User: How can a nanobody grip a mostly helical site where greasy side chains lie among polar and charged ones? The target is a BRCT domain of bovine PAX-interacting protein 1.

Target: ESCQIFFGITACLSQVSPEDRSALWAMLTFHGGGCQLNLNRKCTHLVVPEPKGEKYECALRRASIKIVTPDWVLDCISEKTRKDEALYHP

Starting nanobody: QLQLVESGGGLVQAGGSMRLSCAASGSLDDSIMGWHRQAPGKQRELVAAIYSGETKYDDSVKGRFTISRDNTKNTVYLQMNSLKVEDTAVYYCARFYVVRGRLELYWGQGTQVTVSS

Structure prediction before any mutation:
């Protein structure tokens, strides 16, 4: 409850297994964030393991969306702070 | 090696209640714990999750199911009320780890819940 690392973010998940999707959803939402599968105007972040695919290409064209690998989510939680997204570009 | 063992499933009439238990062979610490279910011919889906005293639920079970945790017994519970036939599924307990920047999921063997009309 005190650890709101992802406050104000809405993450779109891409290319993650159903198992990893539920885990990332839980990690994001328990730490103050939103999580969804559709890439739309609500999204602030795209979480994608590899730099390919339609969602990735779409996000590249939109300066408002930060693109990160799932490691960004894991490291933010482990270190209890929001890490610089630029370090986690796929 | 941590083991998760589900129990408490069985046959219940629609409108009834049932409590599932997930006993762990070791400490659960402050991990995220979840209950998933898999109905015949469907994909496994997350039903409820608990972390640090906070709970989250799939919309289909809100107000009817309650997840809880007793760390002194290393056990997670799912209280299911107002059961519907569509709740029929194998229910799985899962522990979500983050270890050295890696995500690990550990599953129990599952317990069958059958809701008859």
């Amino acid at each position: 409850e005190s650890c709101q690392i992802f406050f104000g973010i809405t993450a779109c998940l891409s290319q993650v297994s159903p198992e990893d999707r539920s885990a990332l959803w839980a990690m994001l939402t328990f730490h103050g964030g939103g999580c969804q599968l559709n890439l739309n105007r609500k999204c602030t972040h795209l979480v994608v393991p590899e730099p390919k695919g339609e969602k990735y290409e779409c996000a590249l064209r939109r300066a408002s969306i930060k693109i990160v690998t799932p490691d960004w989510v894991l490291d933010c939680i482990s270190e209890k702070t929001r890490k610089d997204e630029a370090l986690y570009h796929p | 090696q941590l083991q998760l063992v589900e129990s408490g499933g069985g046959l219940v009439q629609a409108g009834g209640s049932m409590r599932l238990s997930c006993a762990a062979s070791g400490s659960l610490d402050d991990s995220i714990m979840g209950w998933h279910r898999q109905a015949p011919g469907k994909q496994r889906e997350l039903v409820a999750a608990i972390y640090s005293g906070e709970t989250k639920y799939d919309d289909s079970v809100k107000g009817r199911f309650t997840i809880s945790r007793d760390n002194t017994k290393n056990t997670v519970y799912l209280q299911m009320n107002s059961l519907k036939v569509e709740d029929t599924a194998v229910y799985y307990c899962a522990r979500f780890y983050v270890v050295r920047g890696r995500l690990e999921l550990y599953w129990g063997q599952g317990t069958q819940v059958t809701v008859s009309s």

Expert: It has to cover nonpolar surface without crowding it or burying polar groups that have no partner. All structures and binding outcomes here are computed, not measured. Each round is compared with the reference, the best design so far. Numbering is sequential along each chain and follows no antibody scheme.

User: What do I32H, Y51T and G101H do together?

Expert: In the binder, I32 of CDR1 rests on target A26, M27 and F30, Y51 of CDR2 meets F30 and H31, and G101 of CDR3 grazes L74 and D75. The variant is a far poorer predicted binder, with no reliable pose. Lost packing around F30 is plausible, but no single edit can be blamed.

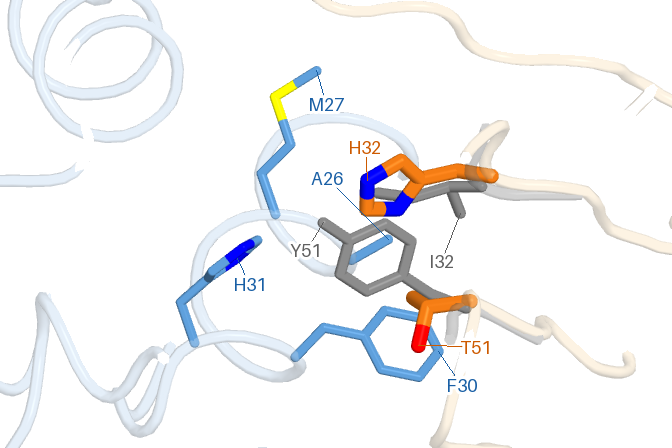
I32H and Y51T laid onto the earlier pose near target A26, M27, F30 and H31, with old side chains gray, new ones orange and target residues blue. These views use one predicted model apiece and draw its polar contacts as dashes; the discussion ignores those that don't recur across predictions.

User: What about E54R in CDR2?

Expert: E54 lies against target F30. The modelled interface deteriorates, and the binder's placement becomes uncertain. Reversed charge or added length may matter, though the contact with F30 does not explain it.

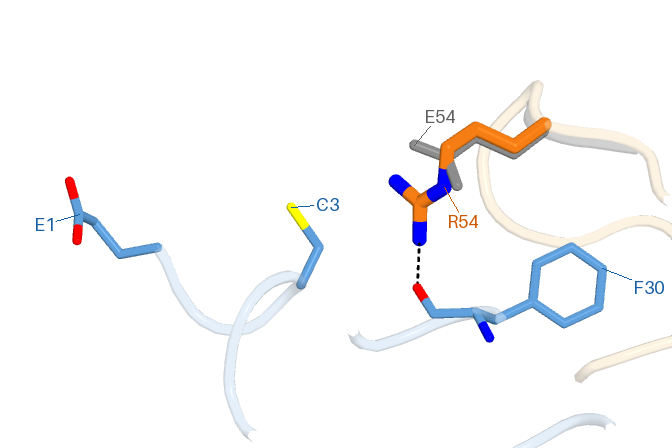
E54R with target E1, C3 and F30.

User: And K56N, also in CDR2?

Expert: K56 lies along target W25, T29 and F30 and hydrogen-bonds to the T29 backbone. Asparagine gives a poorer predicted binder without a dependable pose. It is probably too short to span that surface.

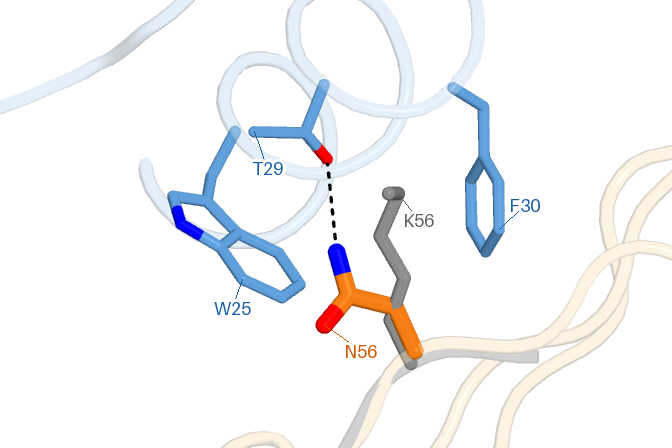
K56N with target W25, T29 and F30.

User: How does F96R fare in CDR3?

Expert: F96 sits on target A23. The modelled interface deteriorates sharply, leaving no trustworthy arrangement. Burying a charge against alanine's methyl group is likely costly.

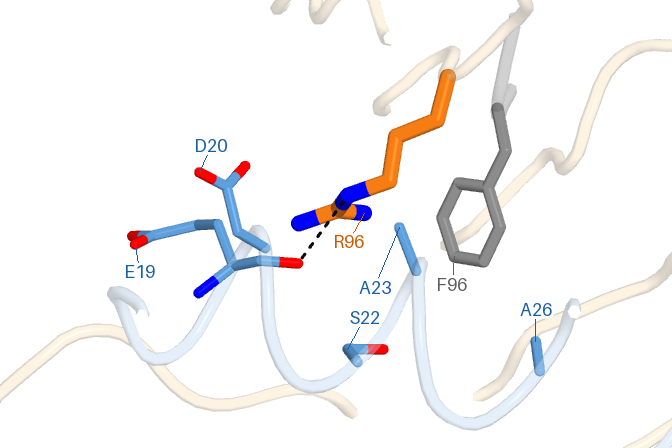
F96R with target E19, D20, S22, A23 and A26.

User: And F96W?

Expert: This replaces the same ring on target A23. The result is a better predicted binder and becomes the reference. W96 reaches target S22, A23 and A26, and that broader coverage seems to outweigh two losses: binder H36's hydrogen bond to S22 and binder L103's contact with target M27.

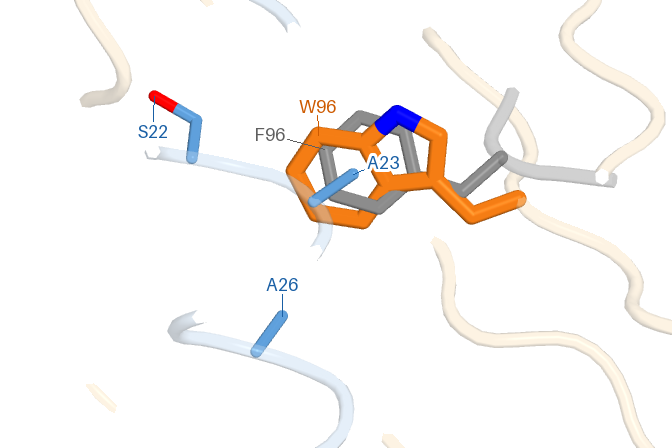
F96W with target S22, A23 and A26.

User: What does I32V do?

Expert: I32 nestles against target A26, M27 and F30. Valine makes a much poorer predicted binder that cannot be placed reliably. It is only one carbon smaller, which suggests a close fit here.

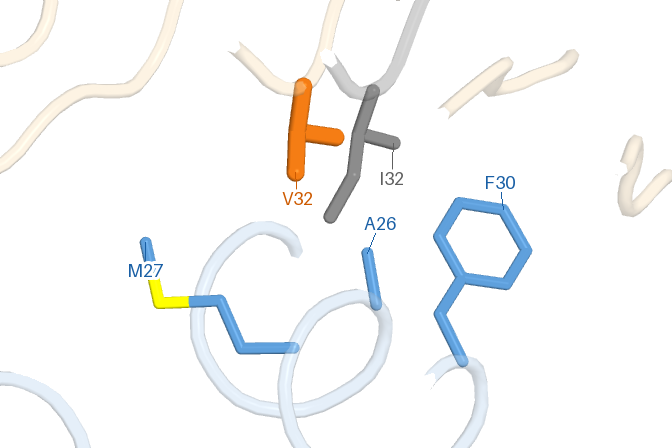
I32V with target A26, M27 and F30.

User: How about S52N, V98L and L103D?

Expert: S52 in CDR2 touches target E1. In CDR3, V98 meets target L74, I77 and S78, while L103 meets L74. The modelled interface deteriorates greatly, and no clear pose emerges. Aspartate beside a leucine is a reasonable suspect, but this round does not separate the edits.

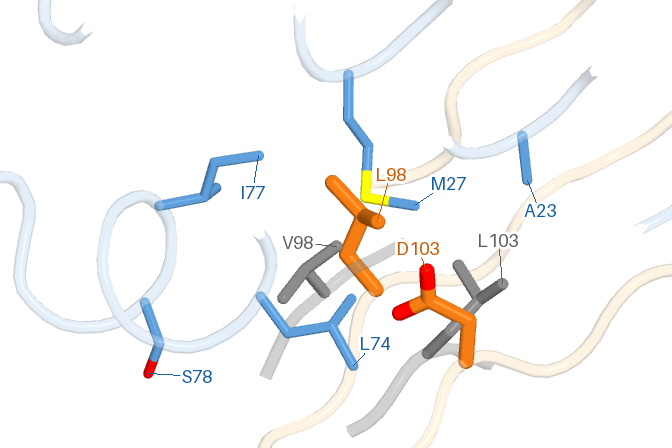
V98L and L103D with target A23, M27, L74, I77 and S78.

User: What happens with I32L?

Expert: The isoleucine on target A26, M27 and F30 gives way to its isomer. This is a far poorer predicted binder, with uncertain placement. Leucine keeps the size but moves the branch, so alongside valine it suggests that both shape and volume matter.

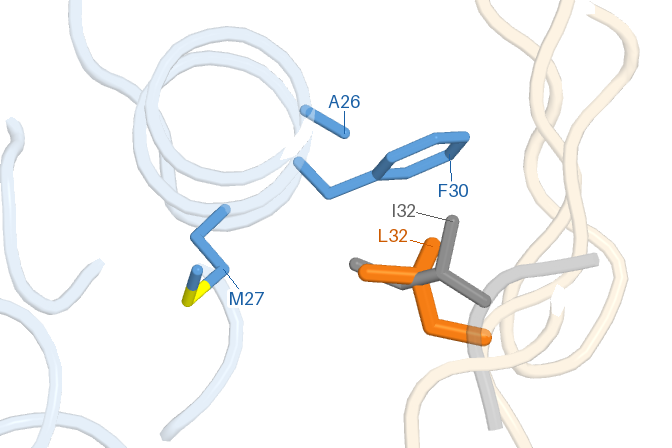
I32L with target A26, M27 and F30.

User: And K56I?

Expert: In this reference, K56 rests on target W25, T29 and F30. The modelled interface deteriorates. I56 keeps those partners and adds A26, but binder W96 loses target S22. As with asparagine, lysine's reach or charge may be what is missing.

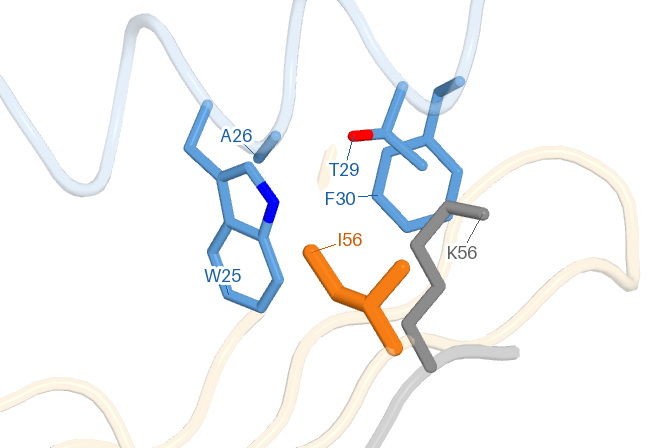
K56I with target W25, A26, T29 and F30.

User: What comes of V98F?

Expert: V98 sits against target L74, I77 and S78. Phenylalanine yields a much poorer predicted binder with no convincing pose. The ring is probably too bulky for the space beside this helix.

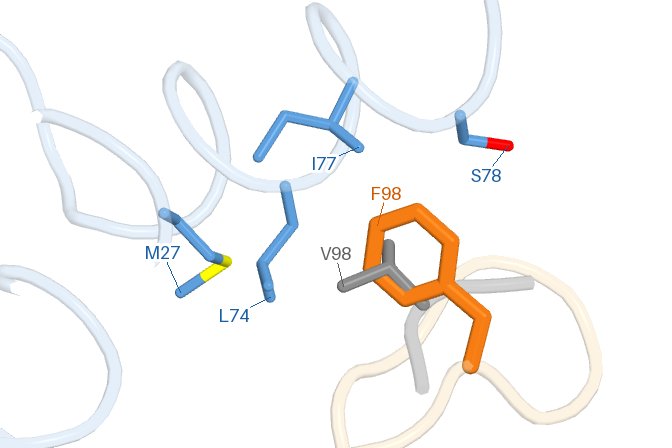
V98F with target M27, L74, I77 and S78.

User: What about I50R, Y51N and G101R?

Expert: I50 in CDR2 brushes target F30, Y51 covers F30 and H31, and the G101 backbone hydrogen-bonds to target S78. The modelled interface deteriorates severely, leaving the new contacts unknown. Losing the ring, adding bulky charges or restricting the loop at glycine could each contribute.

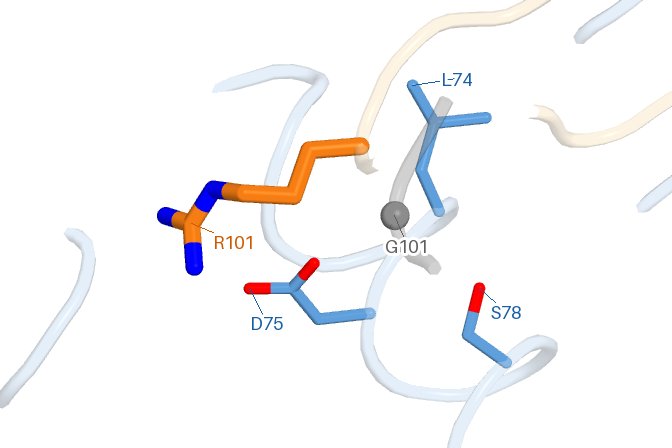
G101R laid onto the earlier pose near target L74, D75 and S78.

User: And S52Y, T55W and W96V?

Expert: S52 contacts target E1, T55 in CDR2 skims F30, and W96 covers S22, A23 and A26. The modelled interface improves, so all three edits enter the reference. Y52 lies on E1, W55 hardly reaches F30, and V96 meets A23 and M27. Tyrosine's larger surface or valine's contact with methionine may help, but neither is isolated here.

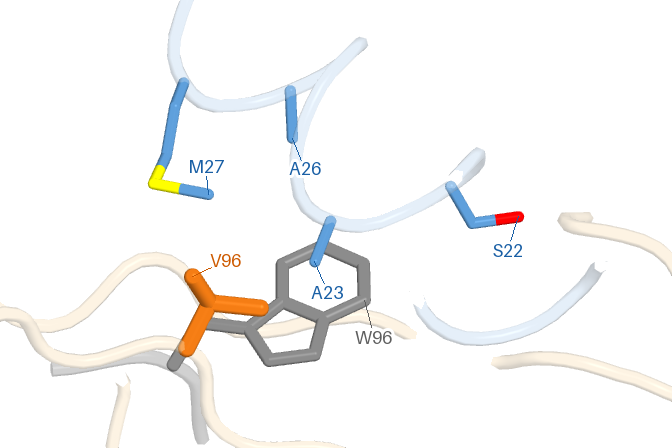
W96V with target S22, A23, A26 and M27.

User: How do Y52D, W55T and V96F compare?

Expert: They replace the tyrosine on target E1, the tryptophan near F30 and the valine on A23 and M27. The combination is a poorer predicted binder. D52 touches E1 and hydrogen-bonds to the backbone of target E1 and S2, T55 has no lasting contact, and F96 meets S22, A23 and A26. The new hydrogen bonds may not repay the loss of the tyrosine ring or the M27 contact.

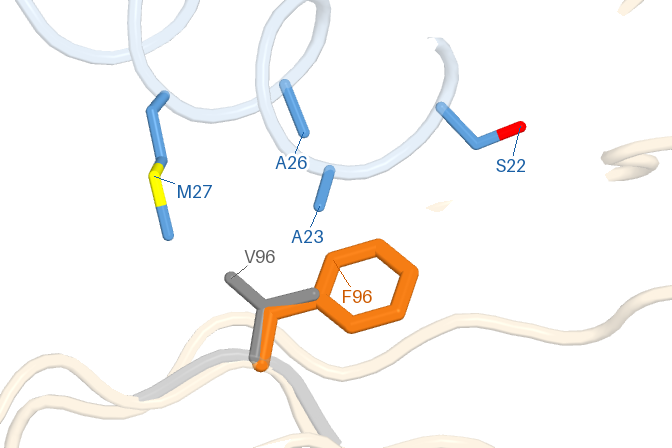
V96F with target S22, A23, A26 and M27.

User: What does W55T do alone?

Expert: W55 only grazes target F30. With threonine the modelled interface improves, and this becomes the reference. T55 is just as marginal, so contacts do not explain the gain. Tryptophan was apparently not the useful part of its original trio.

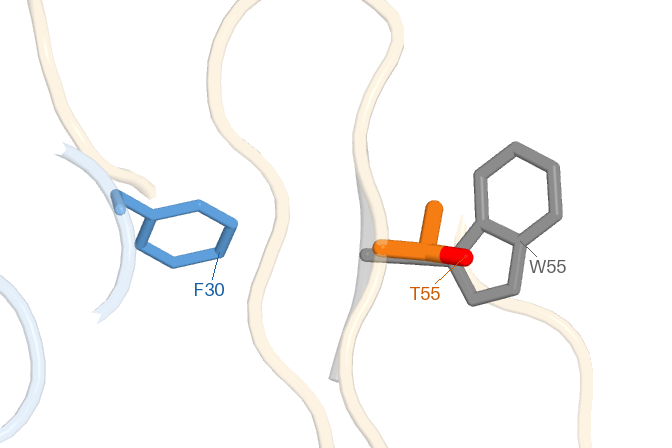
W55T with target F30.

User: And L105K in CDR3?

Expert: L105 leans on target E19. Lysine makes a poorer predicted binder. It still touches E19, but binder V96 loses target M27. Opposite charges need not pair well, and leucine may support the loop's packing better.

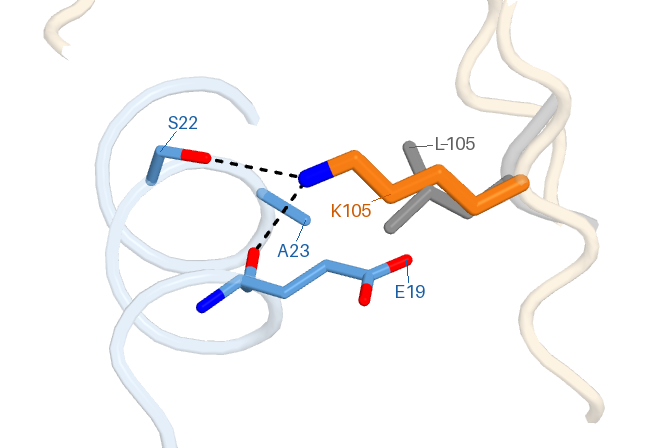
L105K with target E19, S22 and A23.

User: How does Y52S fare?

Expert: Y52 covers target E1 and S2. The modelled interface deteriorates by a wide margin. S52 finds no steady partner, and binder V98 loses target M27. This single edit suggests that the ring anchors the binder at the start of the target chain.

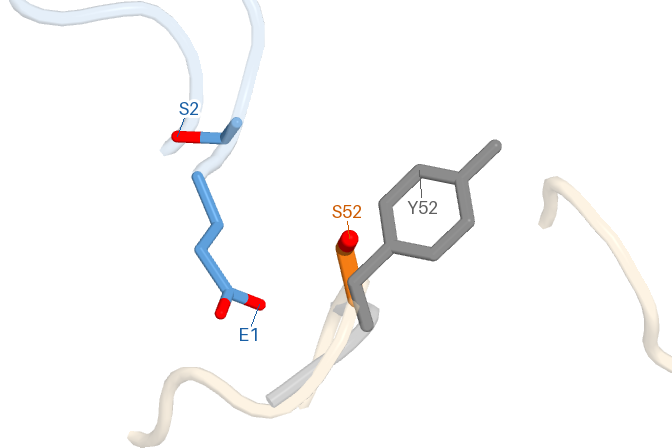
Y52S with target E1 and S2.

User: What about V99S in CDR3?

Expert: V99 scarcely reaches target S78. Predicted binding is essentially unchanged, and the reference keeps valine. Serine is equally peripheral, which probably explains the tolerance.

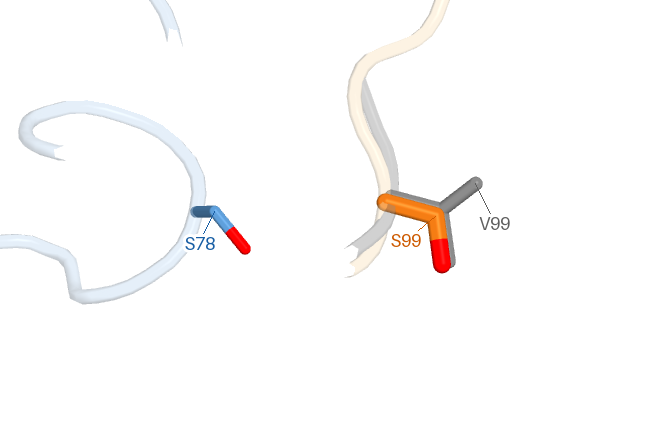
V99S with target S78.

User: And Y51H, Y52N and L105S?

Expert: Y51 contacts target S2, F30 and H31 and hydrogen-bonds to H31, Y52 covers E1 and S2, and L105 meets E19. The variant is a far poorer predicted binder, without a credible pose. Smaller polar side chains likely give up packing, though their separate effects are unknown.

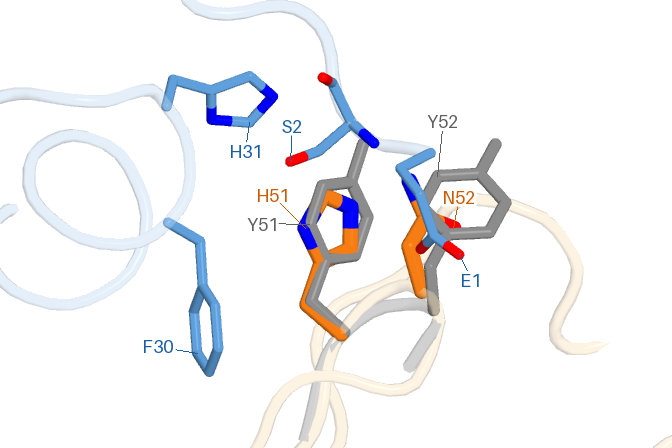
Y51H and Y52N laid onto the earlier pose near target E1, S2, F30 and H31.

User: Which design ranks highest overall?

Expert: The reference set by W55T alone, which differs from the start by S52Y and F96V. It is a far better predicted binder than the start, with a confidently modelled interface.

Its sequence: QLQLVESGGGLVQAGGSMRLSCAASGSLDDSIMGWHRQAPGKQRELVAAIYYGETKYDDSVKGRFTISRDNTKNTVYLQMNSLKVEDTAVYYCARVYVVRGRLELYWGQGTQVTVSS

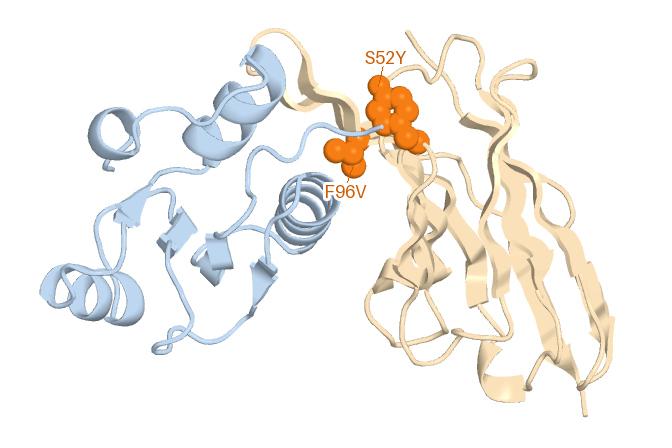
The final complex, with the target pale blue, the binder pale orange and the side chains changed by S52Y and F96V as orange spheres.

User: What does this target want from a binder?

Expert: The predictions favor closely fitted nonpolar side chains over target A23, A26, M27, F30 and L74. On the binder, that means isoleucine at 32, compact valine at 98 and an uncharged, nonpolar residue at 96. Tryptophan outranks phenylalanine at 96, while the valine of the best design is never compared with either on its own. Binder L103 adds to this patch.

Around it, they favor tyrosine at 52 against target E1 and S2, with glutamate at 54, threonine at 55, long-reaching lysine at 56 and leucine at 105. Binder Y51 covers target F30 and H31, and the backbones of binder R100 and G101 hydrogen-bond to target S78, though no single edit tests these roles. Position 99 tolerates serine.

They disfavor shrinking or rebranching the side chain at 32, a bulky ring at 98, arginine at 54 or 96, lysine at 105, and shorter side chains at 52 or 56.